Editing an antibody Fv against the PH domain of human Pleckstrin homology domain-containing family F member 2

The target is the PH domain of human Pleckstrin homology domain-containing family F member 2.

Target sequence: VLIGEGVLTKLCRKKPKARQFFLFNDILVYGNIVIQKKKYNKQHIIPLENVTIDSIKDEGDLRNGWLIKTPTKSFAVYAATATEKSEWMNHINKCVT

Starting Fv, with heavy (H:) and light (L:) chains each numbered sequentially: VH: QVQLVQSGAEVKKPGASVKVSCKVSGYDDDLAAMHWVRQAPGKGLEWMGGFNLIFRTAIYAQKFQGRVTMTEDTSTDTAYMELSSLRSEDTAVYYCATSKNIELDSSRFDPWGQGTLVTVSS VL: QSVVTQPPSVSAAPGQKVTISCSGSSSNIGRNGVSWYQQLPGTAPKLLIYDNSRRASGIPDRFSGSKSGTSATLGITGLQTGDEADYYCGTFDSSLNGHVFGGGTKLTVL

The predicted pose of the binder on its target:
Amino acid sequence: VLIGEGVLTKLCRKKPKARQFFLFNDILVYGNIVIQKKKYNKQHIIPLENVTIDSIKDEGDLRNGWLIKTPTKSFAVYAATATEKSEWMNHINKCVT
Amino acid sequence: QVQLVQSGAEVKKPGASVKVSCKVSGYDDDLAAMHWVRQAPGKGLEWMGGFNLIFRTAIYAQKFQGRVTMTEDTSTDTAYMELSSLRSEDTAVYYCATSKNIELDSSRFDPWGQGTLVTVSS
Amino acid sequence: QSVVTQPPSVSAAPGQKVTISCSGSSSNIGRNGVSWYQQLPGTAPKLLIYDNSRRASGIPDRFSGSKSGTSATLGITGLQTGDEADYYCGTFDSSLNGHVFGGGTKLTVL
């Protein structure tokens, strides 16, 4: 069941990248934003089992962020507003607990 | 696939410094950390420190604090480990290894570089 | 000395099985995930197991890992002569704020 969706900035080694995220009750999906929003390329599917999240303190231009920790990788994402961060984290926490 | 290619073997005198390079090639948006591990001849593995490739911060093993610096040049995709005030007991093969975990306390190191022999002798 | 200990050597015949132990404390194995590495002679270490029991990509299922309390175990079944190598456990130690490796176990297949 789809819980929510939106664009978040994912930090990568060279530069931050905008990614489309979809939260379902049991998985988190993200991918590249393609020219038309009808689909995205290179899906990454993260089972929410054994996922934890932690807030990241605002620092300079990096604001409204949190860590997504999975057994196979972990990464930082940033929302446009503090409200969006709070909503994303609350929804993810409800799905993992 | 990510590959790590390290600089060639070096011979140093006591008191000198060495800077080992580790060039990253291949595509991987999930690459998050670079760790450095050394191995003295006939001995086990010894972690020296880790460098967060995302936030560009490091933690160093207490034994090396003050003597080691870990950096990365994003324009060349090359990580560096510099060890100063070399002693004969610093003779070892030095490895770089990557992680897909942004937190430096994850022990999932994969892949590893081929190793760089540093010999410290008078 | 390593804060995490392993037997210095183990041996078994081809086709048999072995286990390699890794003993630590509440500040390392008891709190943090354990990884296992294979180092063939003259080569870099290769990740076998991470997060106690998860196999790395491409590692056959005859390699297994487990953890109980402050101890971890690597299991290898169906031993082959190509398994002859040094094996290391590794984990993070929260009190040292750094990674620690066991002293290594030399596996001889004879």

All structures and binding effects described here are computed, and none has been measured.

The first variant combines H:D30Y, H:E103Q and L:R54Y, and computed binding goes down sharply. In the starting design, H:D30 forms salt bridges with target K10 and K73, H:E103 hydrogen-bonds to target S74, and L:R54 rests against target P71. The variant cannot be placed reliably on the target, and the loss cannot be assigned to any one edit.

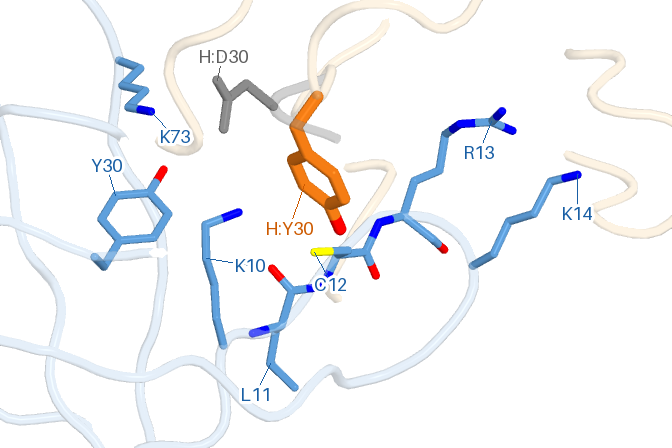
H:D30Y near target K10, Y30 and K73, with the variant laid onto the earlier pose, the old side chain in gray, the new one in orange and target residues in blue. Each close-up shows one of several predicted models, with close polar atoms joined by dashes; the text goes by what most predictions agree on, which may be fewer bonds.

With L:R54V alone, computed binding goes down. The arginine in CDR-L2 reaches target loop residue P71, whereas valine makes no lasting contact, probably because it is too short. The starting design remains the incumbent, the best design so far.

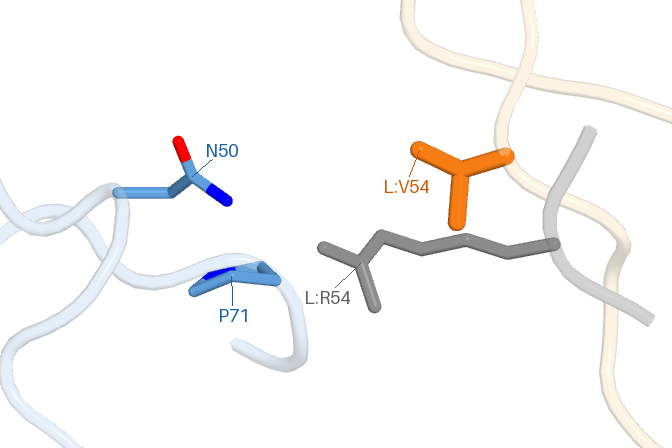
L:R54V with target N50 and P71.

H:I102Y, in CDR-H3, sends computed binding steeply down and is discarded. Like isoleucine, tyrosine lies against target L67 and S74 and hydrogen-bonds to S74 through its backbone, while H:N101 gains contact with target K73. These contacts do not explain the drop.

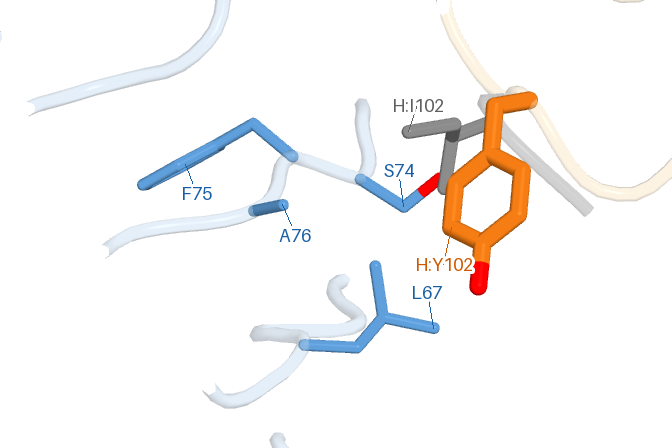
H:I102Y with target L67, S74, F75 and A76.

Computed binding goes up with H:N101Y, which becomes the incumbent. The asparagine only grazes target T70, K73 and S74. Tyrosine lies against K69, T72, K73 and S74 and hydrogen-bonds to the backbone of T70, P71 and T72, suggesting that a polar ring suits this loop. Elsewhere, H:I102 trades target L67 for F75 and A76, L:Y50 gains a hydrogen bond to the P71 backbone, and H:L31 slips from target R13.

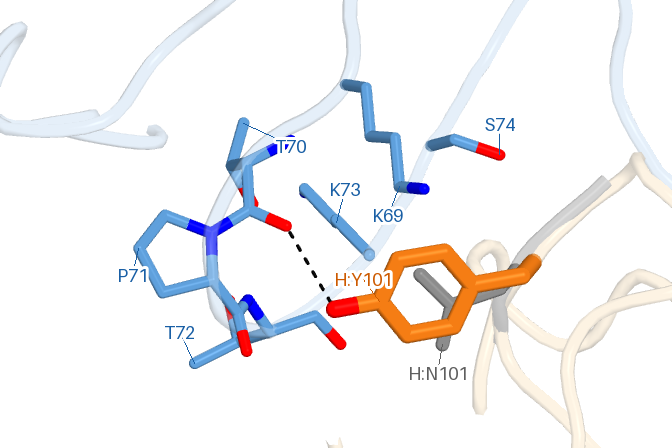
H:N101Y with target K69 through S74.

At the same position, H:Y101D brings computed binding down, so the tyrosine stays. Aspartate touches only target S74, bonding to its backbone, and H:I102 loses target A76. H:Y27 gains contact with target R13 and K14, but this apparently does not make up for leaving the loop around P71.

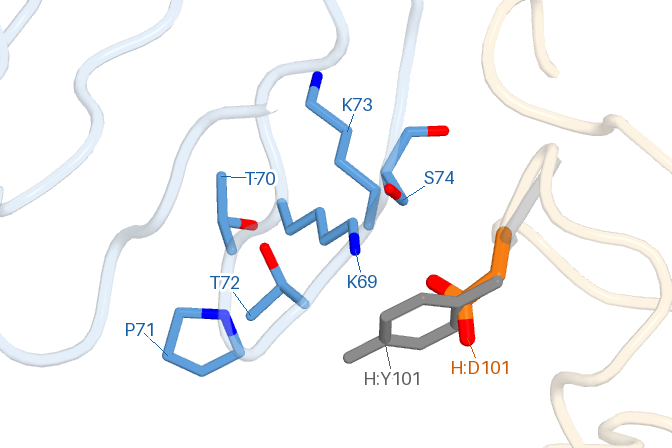
H:Y101D with target K69 through S74.

When H:D29T, H:L31F and H:E103H are made together, computed binding goes down by a wide margin. In the incumbent, H:D29 touches target C12 and forms salt bridges with K17 and R19, H:L31 skims R13, and H:E103 contacts L67 and bonds to S74. The variant has no dependable pose and is dropped. Removing two acids against a basic surface is a plausible cause, but the edits are not separated.

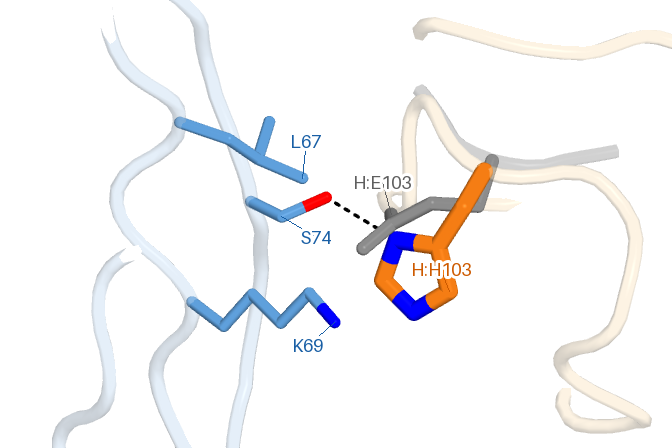
H:E103H with target L67, K69 and S74.

H:I102A also takes computed binding far down and is set aside. Alanine keeps the backbone hydrogen bond to target S74 but gives up isoleucine's packing against S74, F75 and A76. H:Y101 loosens from target T72 and S74, although H:S106 gains a bond to K69. Since tyrosine also fares badly here, the position seems to need a particular size and shape.

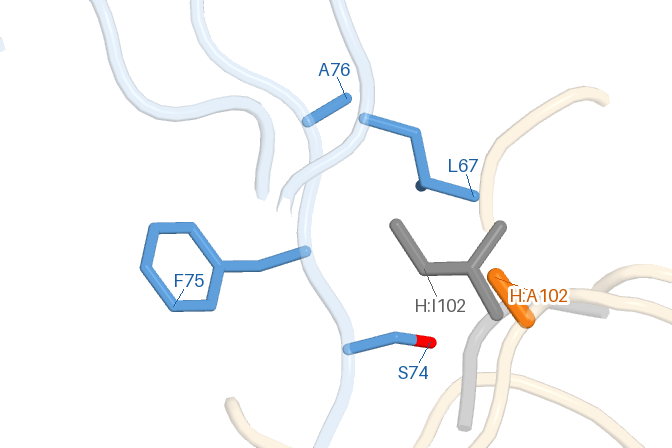
H:I102A with target L67, S74, F75 and A76.

H:L53E, in CDR-H2, leaves computed binding about level, and the incumbent stands. Glutamate keeps leucine's contact with target R13 and adds a salt bridge to it. The heavy framework already offers R13 two acids, H:E72 and H:D77, so a third may add little.

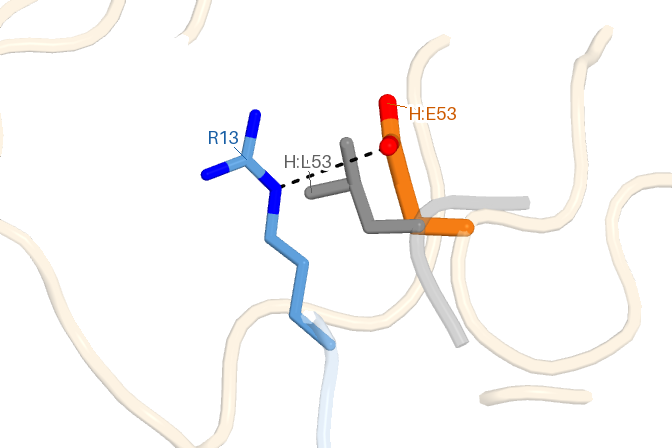
H:L53E with target R13.

With H:L53V, computed binding again holds steady, and leucine is retained. The smaller valine still touches target R13, with minor contact shifts elsewhere. The position appears tolerant, accepting either aliphatic residue or an acid.

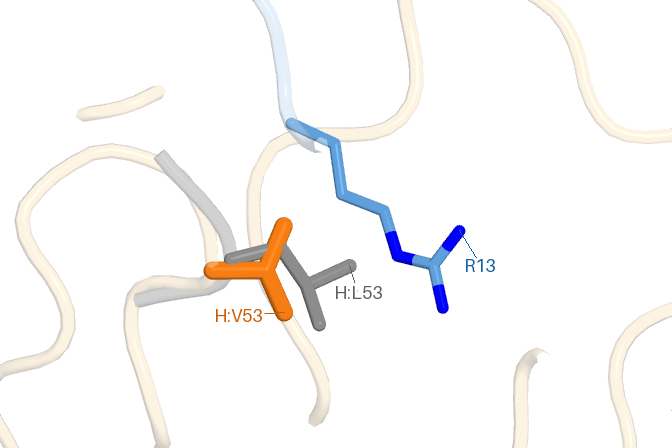
H:L53V with target R13.

Under H:D30F, in CDR-H1, computed binding goes down heavily, and the edit is rejected. Phenylalanine lies against target K10, Y30, K73 and F75, but cannot reproduce aspartate's salt bridges with the two lysines. Charge pairing seems to matter more here than broader nonpolar contact.

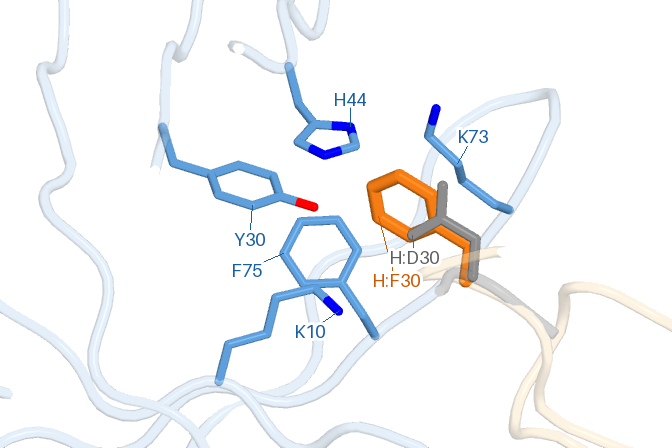
H:D30F with target K10, Y30, H44, K73 and F75.

H:Y101H moves computed binding up and gives a new incumbent. Histidine keeps a hydrogen bond to the target P71 backbone and packs against T72 and K73, but lacks tyrosine's contacts with K69 and T70. H:I102 also loses target F75 and A76, and L:Y50 loses its bond to P71. The smaller ring may fit more comfortably, though the contacts alone do not account for the gain.

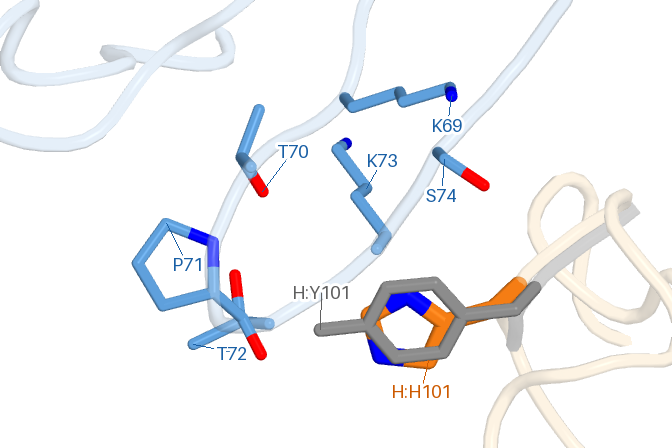
H:Y101H with target K69 through S74.

The CDR-H3 edits H:D105T, H:R108N and H:F109W are made together, and computed binding goes up, so all three enter the incumbent. At H:108, arginine touches target T72 and bonds to its backbone, whereas asparagine bonds to the backbone of P71. H:105 and H:109 have no persistent target contact before or after, but might influence the shape of CDR-H3. No single edit can be credited.

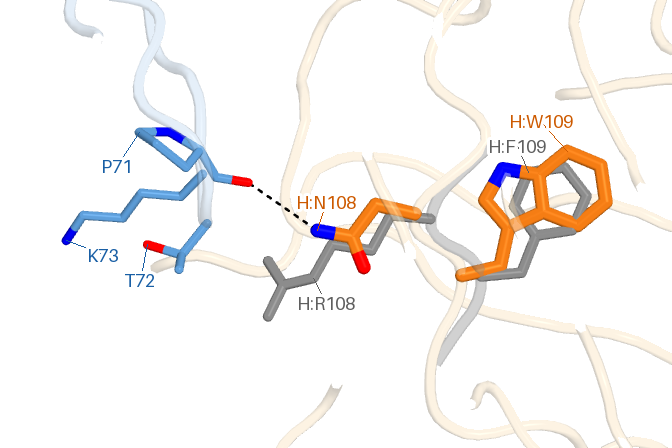
H:R108N and H:F109W with target P71, T72 and K73.

After H:K100D, computed binding is essentially unchanged, and the edit is not kept. Both residues lie against target K73 and form a backbone-to-backbone hydrogen bond with S74. H:H101 exchanges a bond to S74 for one to the T72 backbone, and H:D29 gains a backbone bond to target K10. Tolerance of a charge reversal suggests that H:100 acts mainly through its main chain.

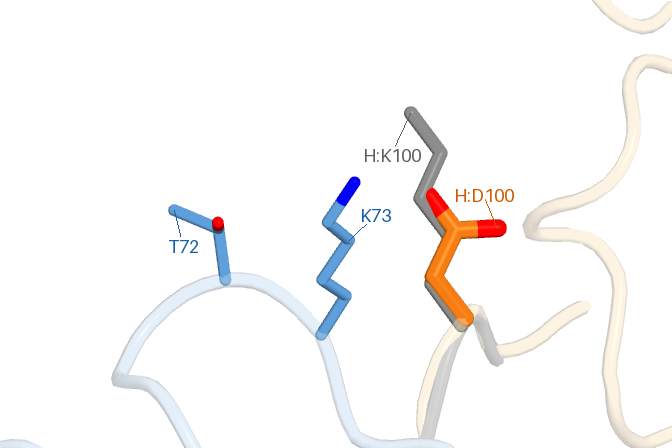
H:K100D with target T72 and K73.

H:E103W drives computed binding strongly down, leaving the incumbent in place. Tryptophan rests against target L67 but loses glutamate's hydrogen bond to S74. The missing bond, the lost charge or the added bulk could each be responsible.

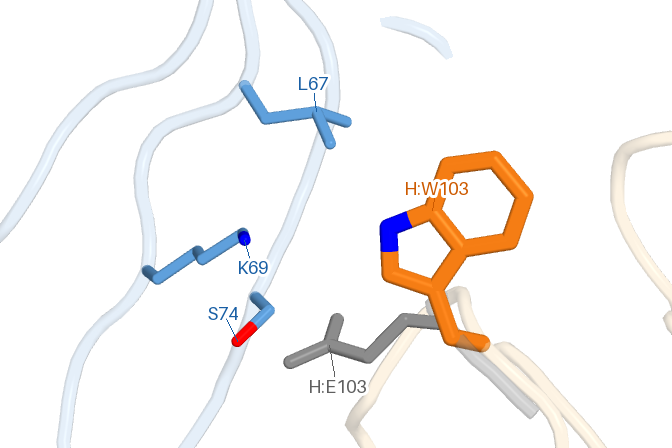
H:E103W with target L67, K69 and S74.

For H:H101L, computed binding goes down, and histidine is kept. Leucine still packs against target T72 and K73 but loses the hydrogen bonds to the P71 backbone and S74, and H:I102 loses its backbone bond to S74. Together with the other residues tried at H:101, this suggests that the site rewards both packing and hydrogen bonding to the target loop.

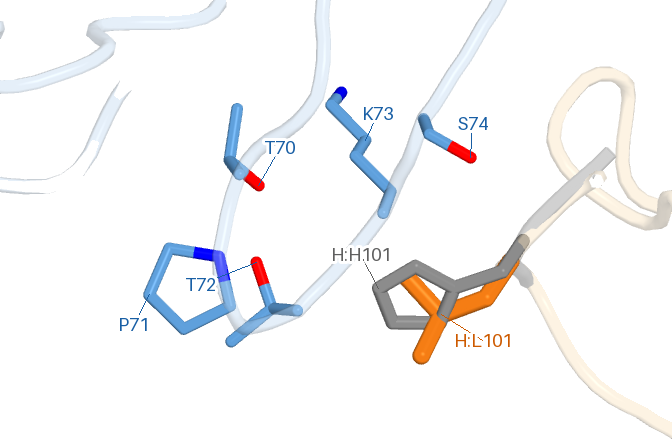
H:H101L with target T70 through S74.

The best design overall carries H:N101H, H:D105T, H:R108N and H:F109W. Its computed binding is far above that of the start, and its interface is predicted with confidence.

Final sequence: VH: QVQLVQSGAEVKKPGASVKVSCKVSGYDDDLAAMHWVRQAPGKGLEWMGGFNLIFRTAIYAQKFQGRVTMTEDTSTDTAYMELSSLRSEDTAVYYCATSKHIELTSSNWDPWGQGTLVTVSS VL: QSVVTQPPSVSAAPGQKVTISCSGSSSNIGRNGVSWYQQLPGTAPKLLIYDNSRRASGIPDRFSGSKSGTSATLGITGLQTGDEADYYCGTFDSSLNGHVFGGGTKLTVL

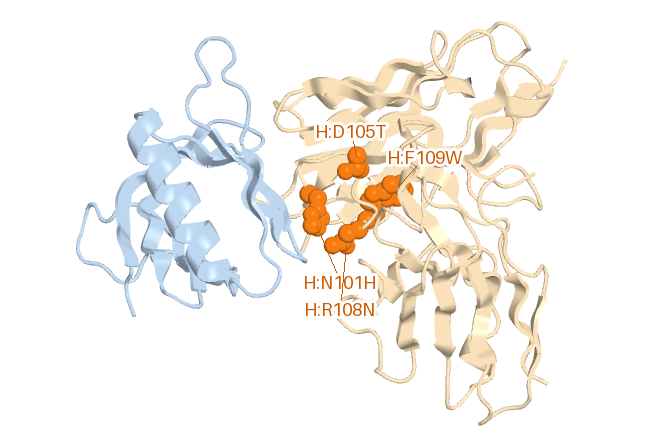
The whole final complex, with the target in pale blue, the binder in pale orange and side chains that differ from the start as orange spheres.

The predictions favor a binder that meets this target's basic residues with acids. H:D30 pairs with target K10 and K73, and has the clearest support from a single edit. H:D29 pairs with K17 and R19, H:E72 with R13, and H:D77 with R13 and K14. Beside them, H:I54 and H:F55 provide nonpolar cover around target L11. These other contacts are present in the final model but are not tested individually.

Along target P71 to S74, the predictions favor hydrogen bonds, many involving backbone, supported by close packing. H:101 does best with a ring that can donate a hydrogen bond, histidine ahead of tyrosine. H:102 prefers isoleucine, H:103 glutamate, and L:54 the reach of arginine. H:T105, H:N108 and H:W109 are supported only as a group, while H:53 and H:100 tolerate the substitutions tried. The changes to avoid are aromatics in place of the acids at H:30 and H:103, alanine or tyrosine at H:102, aspartate or leucine at H:101, and valine at L:54. An added salt bridge or a wider contact patch does not by itself raise computed binding.